# Designing a minibinder for a Myxococcales CBS domain-containing protein

Target sequence: MLCEEIMKRDVELVRPYDNLHTAARKMRDKGVGFLPVVDDQGKPVGTLTDRDITVRVSSQDHRPSNVSVREAMSPGAVTCRRWDDIHIAENLMARNQKSRIICVDESGVLIGVISLSDIAKMEEGPRAAEVLREVAQREAHPTVV

Starting binder: MSEEEEDYLFLKDFLEMLKFHYRRAERLYKKASGAKREEAERKLESLAEDIELIEKEIEKEEERRRQ

A model of the two together, with the target as the first chain:
Amino acid sequence: MLCEEIMKRDVELVRPYDNLHTAARKMRDKGVGFLPVVDDQGKPVGTLTDRDITVRVSSQDHRPSNVSVREAMSPGAVTCRRWDDIHIAENLMARNQKSRIICVDESGVLIGVISLSDIAKMEEGPRAAEVLREVAQREAHPTVV
Amino acid sequence: MSEEEEDYLFLKDFLEMLKFHYRRAERLYKKASGAKREEAERKLESLAEDIELIEKEIEKEEERRRQ
């Protein structure tokens, strides 16, 4: 199964200079907790999650209205290509401790997003359970209090 | 509207979004089994932590307004 066969194509995006109000509204309106951050050419430069927003706004040093996506995002992106086998995406998720991978074209432009839950729906076996367990164990970093 | 009022409304709106996602994850947890159930459970835990943090920020802002 190829990455392009499972990826979600209708993906909301944000730019590094957007503020967190814009990002949170997009998450709410689309029912998602994850937004790719892209540059002016559509190339991924980072990712933003609802957890990223939570951590940033719970800091006493920041006003939510003055925080940019760049300041809150996880910089960089783990990517796969459209014709990669989904096994490659699973390995990238496990190795990088990410539950989502950005799919790009030949120019590095975002064309979709693959989530671990979408893969788990398709694979329904011991493999999906193993990947989910590996990601969960590697994500055991302390939450901000 | 002032920046303080915008931030307060943002926190309230963001909390409601987190609670909406929490309720959705609860429904998935009740229907799922195996690896899908474990994933939904982790999502519930993560959202519960985030909800608590945002509730604390709202409480701090409400206390400030009383002063």

All structures here, and all verdicts on whether binding rises, falls or holds, are computed rather than measured.

## E6Q/F10Y/E39K

Problem: The starting binder is the first baseline. On helix 1, its Glu6 grazes the target, while Phe10 nestles among target Leu20, His21, Ala24, Val57 and Pro64. On helix 2, Glu39 meets target Leu132. Would E6Q/F10Y/E39K be predicted to outcompete the baseline?

Solution: No, it would plausibly lose by a wide margin. No reliable bound structure emerges. Tyrosine's hydroxyl may suit the largely nonpolar pocket poorly, though any of the replacements could be responsible.

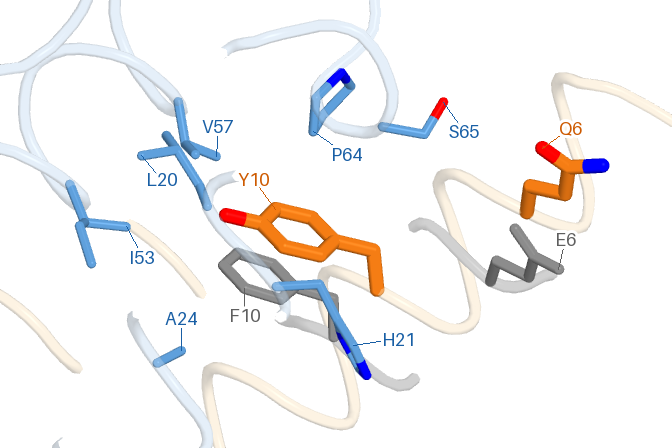
F10Y and E6Q (old side chains gray, new orange) with target residues in blue, including Leu20, His21, Val57 and Pro64. Here and below, any dashes link polar atoms that lie close in one sampled model; the description keeps to bonds found in a majority of the models.

## R42K/L53H/I54T

Problem: On binder helix 2, Arg42 touches target Ala136, and Leu53 and Ile54 lie against target Thr54. True or false: R42K/L53H/I54T strengthens predicted binding.

Solution: False; predicted binding is far weaker, with no dependable placement. Making two hydrophobic residues polar may undermine the interface or the packing between the binder's helices.

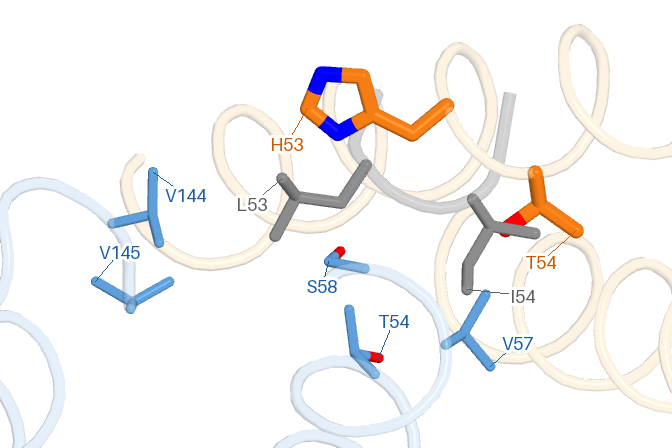
L53H and I54T with target Thr54, Val57 and Ser58.

## F10A/F14H/E49A

Problem: Next to the binder's pocket-filling Phe10, Phe14 covers target Ala24, Asp50, Ile53 and Thr54. Binder Glu49 forms a salt bridge with target Arg51. Might F10A/F14H/E49A weaken predicted binding?

Solution: Yes, greatly, and the binder's position becomes uncertain. Losing both phenylalanines probably strips away central nonpolar packing, although the missing charge may also matter.

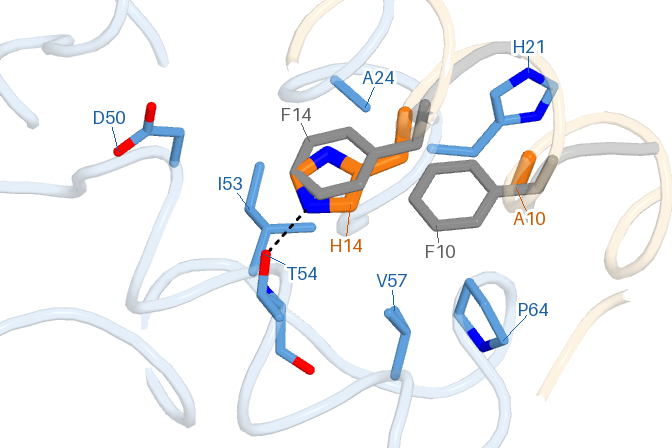
F10A and F14H with target Ala24, Ile53, Thr54 and Val57.

## S46E

Problem: Binder Ser46, on helix 2, hydrogen-bonds to target Arg51. Would S46E be expected to beat the baseline?

Solution: Plausibly not; they look evenly matched, so the baseline stays. Despite its opposite charge, Glu46 only brushes the arginine. The serine's bond seems dispensable.

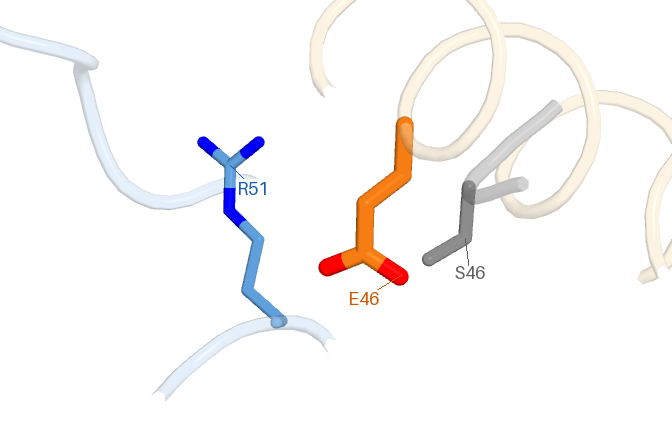
S46E with target Arg51.

## D7Y

Problem: Binder Asp7, on helix 1, rests against target Arg63 and Pro64, pairs with the arginine's charge, and hydrogen-bonds to target Ser65's side chain and backbone. True or false: D7Y improves predicted binding.

Solution: False; predicted binding weakens. Tyr7 keeps the packing but loses the salt bridge and hydrogen bonds, and binder Glu3 loses its own bridge to Arg63. Bulk apparently cannot substitute for this polar network.

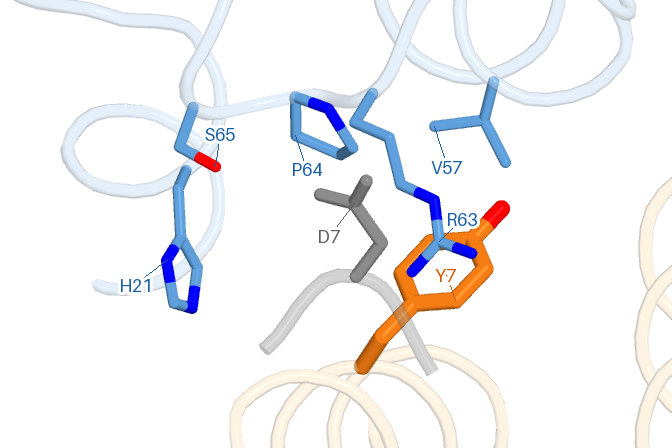
D7Y with target Arg63, Pro64 and Ser65.

## D7V

Problem: D7V puts a small, branched hydrocarbon where binder Asp7 engages the target's Arg63–Ser65 stretch. Does modelled binding suffer?

Solution: Yes, severely. Val7 touches only Arg63, and binder Phe10 loses target Leu20. Valine cannot supply the aspartate's polar bonds, which probably explains much of the loss.

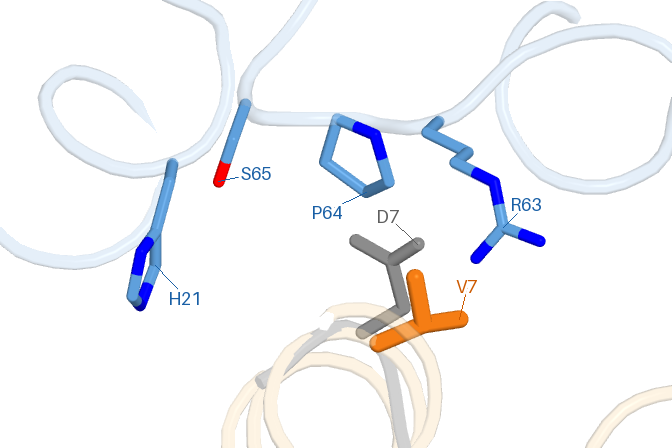
D7V with target Arg63, Pro64 and Ser65.

## A35V

Problem: Binder Ala35, on helix 2, touches target Ala129. Would A35V be predicted to outdo the baseline?

Solution: Plausibly not; the two are about level, and alanine stays. Val35 also reaches target Leu132, but that little extra nonpolar contact seems insufficient to matter.

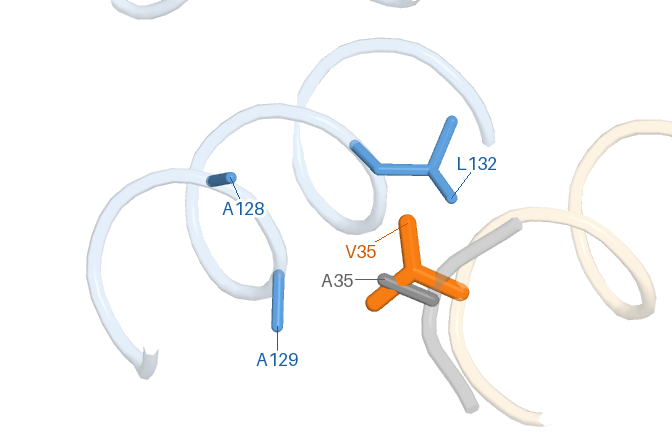
A35V with target Ala128, Ala129 and Leu132.

## D7P

Problem: D7P replaces the binder aspartate that bonds to target Arg63 and Ser65. True or false: it strengthens predicted binding.

Solution: False; predicted binding drops sharply, leaving no trustworthy complex. Proline removes the carboxylate and, lacking a backbone NH, may also distort helix 1.

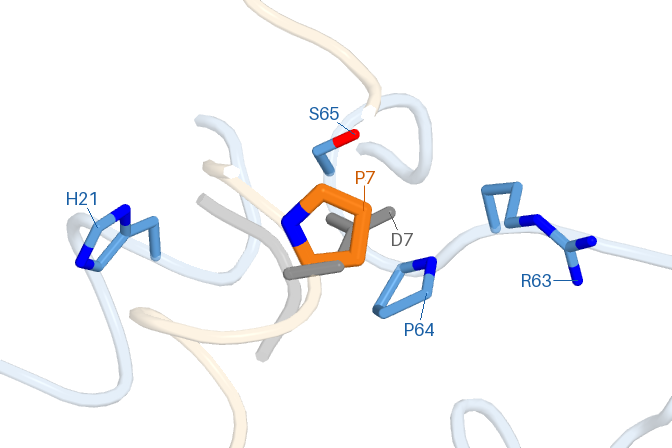
D7P with target Arg63, Pro64 and Ser65.

## H21Q/R24E/K36I

Problem: On binder helix 1, His21 leans on the target's loop at Gly31 and Val32, and Arg24 hydrogen-bonds to Gly31's backbone. Binder Lys36, on helix 2, skims target Ala120 and Leu132. Is H21Q/R24E/K36I expected to bind more weakly?

Solution: Not weaker, just equivalent in the prediction, so the baseline stands. Gln21 hydrogen-bonds to the backbone of Gly31 and Val32, Glu24 has no lasting contact, and Ile36 meets target Ala120 and Lys121. Gains and losses may cancel.

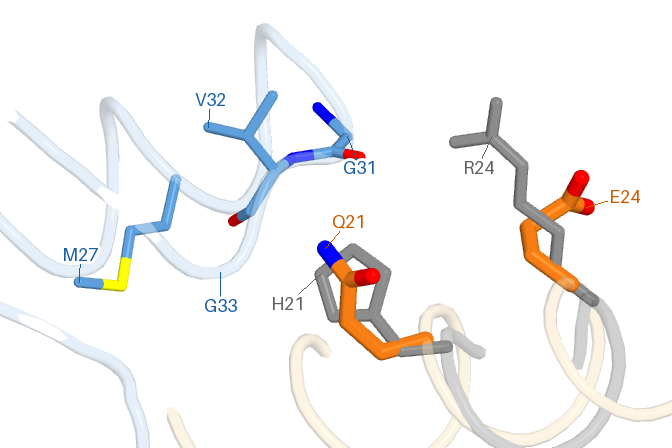
H21Q and R24E with target Gly31, Val32 and Gly33.

## M17V/A32Y/A35W

Problem: Binder Met17, on helix 1, lies against target Met27 and Arg28. Binder Ala32, in the loop, makes no lasting contact, and Ala35 touches only target Ala129. Would M17V/A32Y/A35W be predicted to outcompete the baseline?

Solution: Yes, plausibly by a wide margin, and it becomes the baseline. Val17 keeps methionine's partners and Tyr32 stays free, while Trp35 spreads across target Ala120, Ala128, Ala129 and Leu132. The small alanines probably leave room for a broad ring to bury nonpolar surface, though no single replacement can be credited.

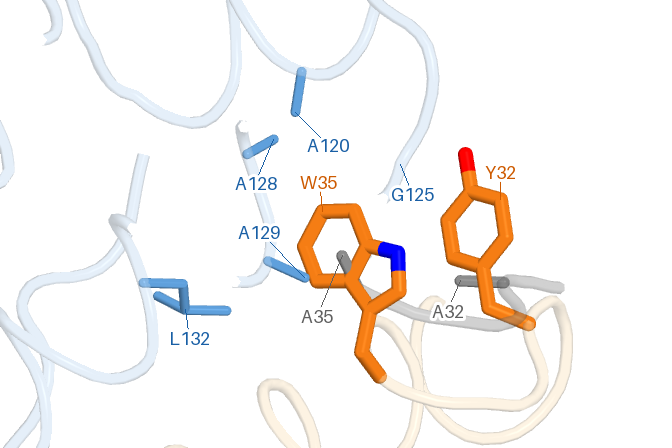
A35W and A32Y with target Ala120, Ala128, Ala129 and Leu132.

## K36I

Problem: In this baseline, binder Lys36 sits beside Trp35 without any persistent target contact. True or false: K36I strengthens predicted binding.

Solution: False; predicted binding is much weaker. Ile36 makes no lasting contact either, while Trp35 loses target Ala129 and binder Phe10 loses target Ser65. These small shifts hardly explain the drop. The same replacement appeared in an evenly matched design earlier, so its effect may depend on its neighbours.

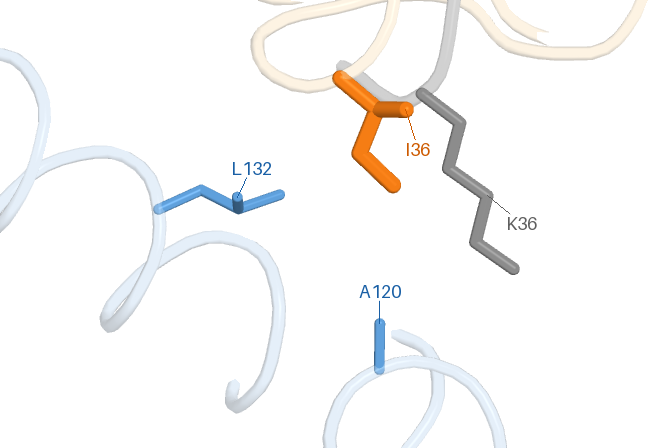
K36I with target Ala120 and Leu132.

## V17M/W35A/K56R

Problem: Binder Val17 touches target Met27 and Arg28, Trp35 covers the alanine-rich patch, and Lys56 on helix 2 has no regular partner. Would V17M/W35A/K56R lower predicted binding?

Solution: Yes, it is a weaker binder in the model. Met17 keeps the same partners and Arg56 finds none, but Ala35 reaches only target Ala129. This supports a role for the tryptophan without isolating it.

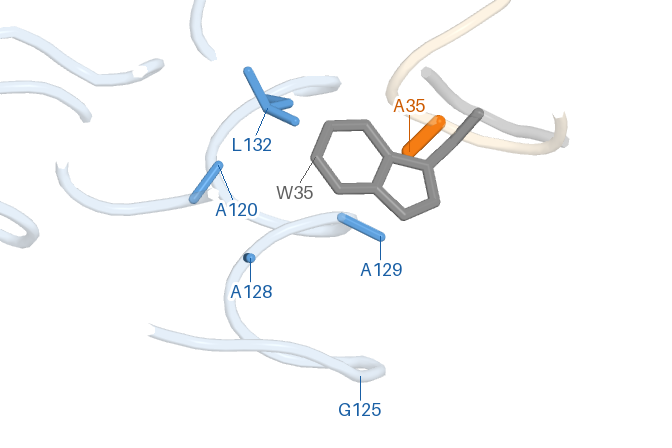
W35A with target Ala120, Ala128, Ala129 and Leu132.

## H21Q

Problem: Binder His21 now contacts target Val32 and Gly33 and hydrogen-bonds to their backbone. Would H21Q alone be predicted to beat the baseline?

Solution: Yes, plausibly it would, and this design becomes the baseline. Gln21 retains the packing but hydrogen-bonds to target Gly31's backbone instead, while binder Glu4 gains contact with target Arg63. The flexible amide may fit the loop better, a benefit possibly masked earlier by R24E/K36I or by the different baseline.

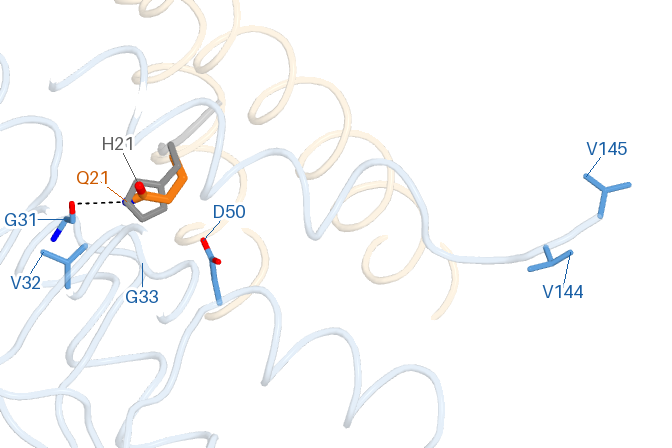
H21Q with target Gly31, Val32 and Gly33.

## E6V/E39M/L53F

Problem: Binder Glu6 touches target Ser65, Glu39 meets target Leu132, and Leu53 now only grazes target Thr54 and Ser58. True or false: E6V/E39M/L53F improves predicted binding.

Solution: False; predicted binding declines. Val6 makes only glancing contact, Met39 stays on Leu132, and Phe53 settles against target Val57 and Ser58. The contacts offer no clear cause.

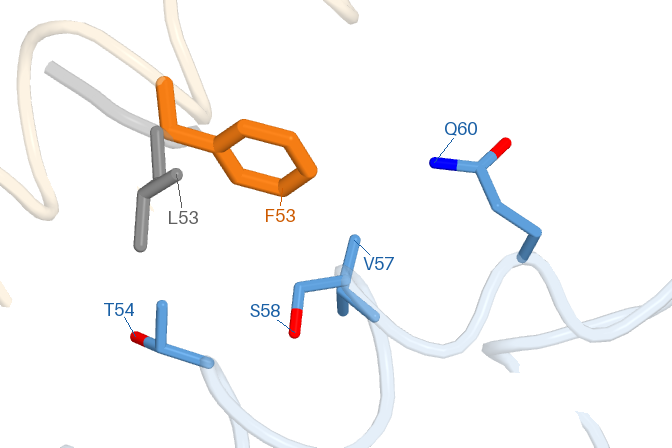
L53F with target Thr54, Val57 and Ser58.

## E39M

Problem: E39M alone removes the charge from the binder residue lying against target Leu132. Does that weaken predicted binding?

Solution: No, the prediction is about the same, and glutamate stays. Met39 also touches Leu132, suggesting that either long side chain serves. The previous loss therefore more likely involves E6V, L53F or the combination.

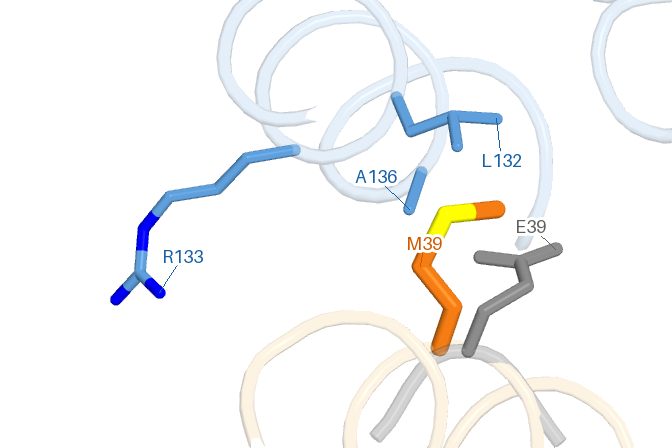
E39M with target Leu132, Arg133 and Ala136.

## F10L/E16K/L18Q

Problem: On binder helix 1, Phe10 fills its pocket, Glu16 touches target Arg28, and Leu18 meets target Asp50. Would F10L/E16K/L18Q be expected to outcompete the baseline?

Solution: No, it would plausibly fall far behind. Leu10 touches target His21, Ala24 and Arg25 but misses Leu20, Ile53, Val57, Pro64 and Ser65. Lys16 loses Arg28, perhaps through charge repulsion, and Gln18 hydrogen-bonds to target Thr54. An underfilled pocket is a likely contributor.

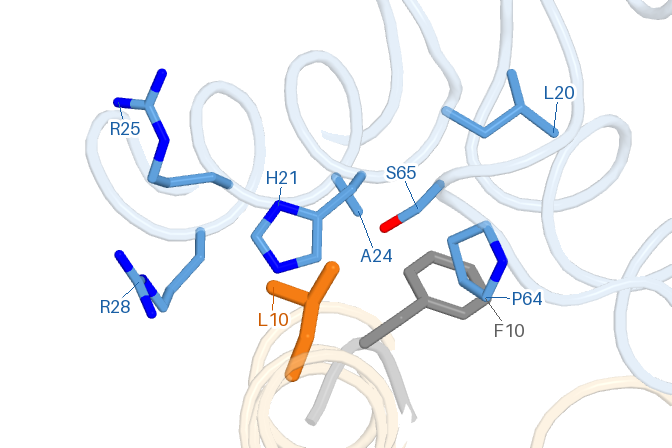
F10L with target Leu20, His21, Ala24, Arg25 and Pro64.

## S46E

Problem: In the current baseline, binder Ser46 makes only fleeting contact with target Arg51. True or false: S46E now strengthens predicted binding.

Solution: False; predicted binding is essentially unchanged, and serine stays. Glu46 again forms no salt bridge, suggesting that this position is peripheral.

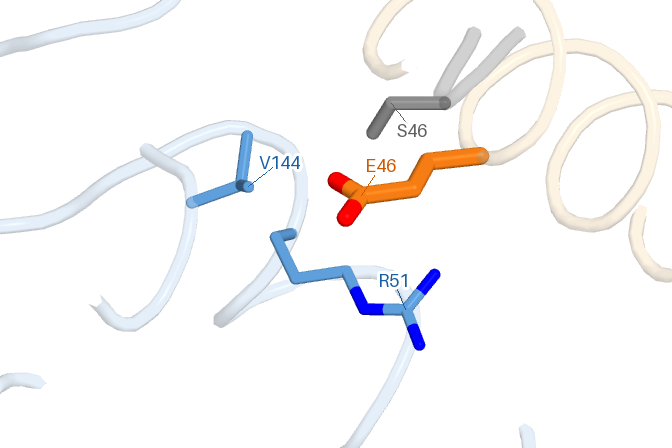
S46E with target Arg51 and Val144.

## E4D

Problem: Binder Glu4, early in helix 1, lies along target Arg63 and forms a salt bridge with it. Might E4D weaken predicted binding?

Solution: No, the two look equivalent, so the baseline holds. The shorter Asp4 gives up the packing but keeps the salt bridge, so reach seems to matter little here.

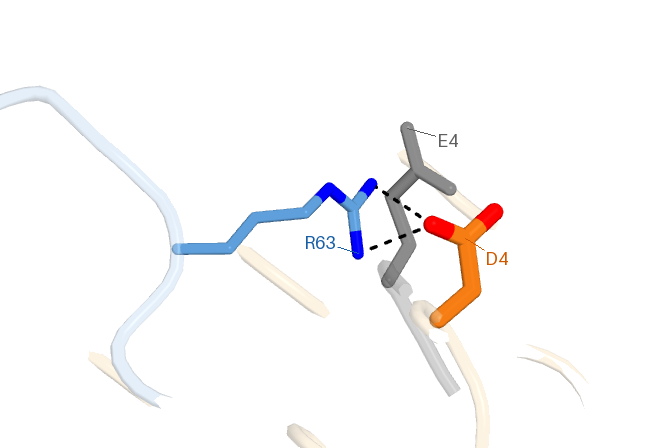
E4D with target Arg63.

## What this target wants from a binder

The best design carries M17V/H21Q/A32Y/A35W. It is predicted to bind far better than the starting binder, with a confidently modelled interface.

Final binder: MSEEEEDYLFLKDFLEVLKFQYRRAERLYKKYSGWKREEAERKLESLAEDIELIEKEIEKEEERRRQ

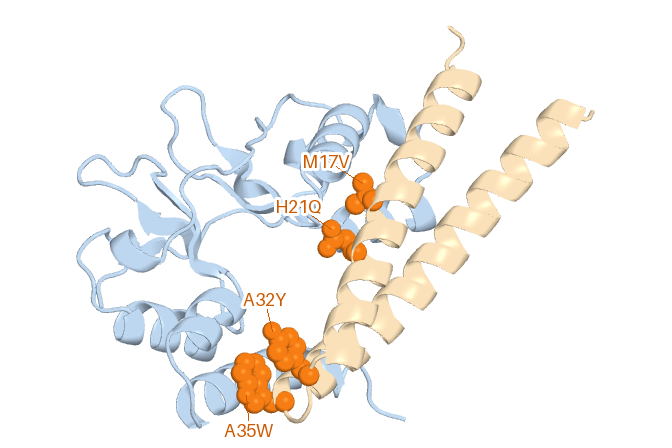
The final complex, with the target pale blue, the binder pale orange, and side chains that differ from the start as orange spheres.

On binder helix 1, the predictions favor Asp7, whose carboxylate engages target Arg63 and Ser65, flanked by acidic residues at positions 3 and 4. They favor Phe10 and Phe14 over the largely nonpolar surface around target Ala24, Ile53 and Val57, although these were only replaced alongside other residues. Compact Val17 suffices against target Met27 and Arg28, and Gln21 offers an amide to the backbone of the target's Gly31 loop.

On binder helix 2, they favor a large aromatic, Trp35, over target Ala120, Ala128, Ala129 and Leu132, with the caveat that it arrived together with Val17 and Tyr32. Binder position 39 accepts glutamate or methionine, and position 46 serine or glutamate.

The predictions argue against tyrosine, valine or proline at binder position 7, and against Ile36 beside Trp35. More tentatively, they discourage replacing Phe10 or Phe14, or making positions 53 and 54 polar.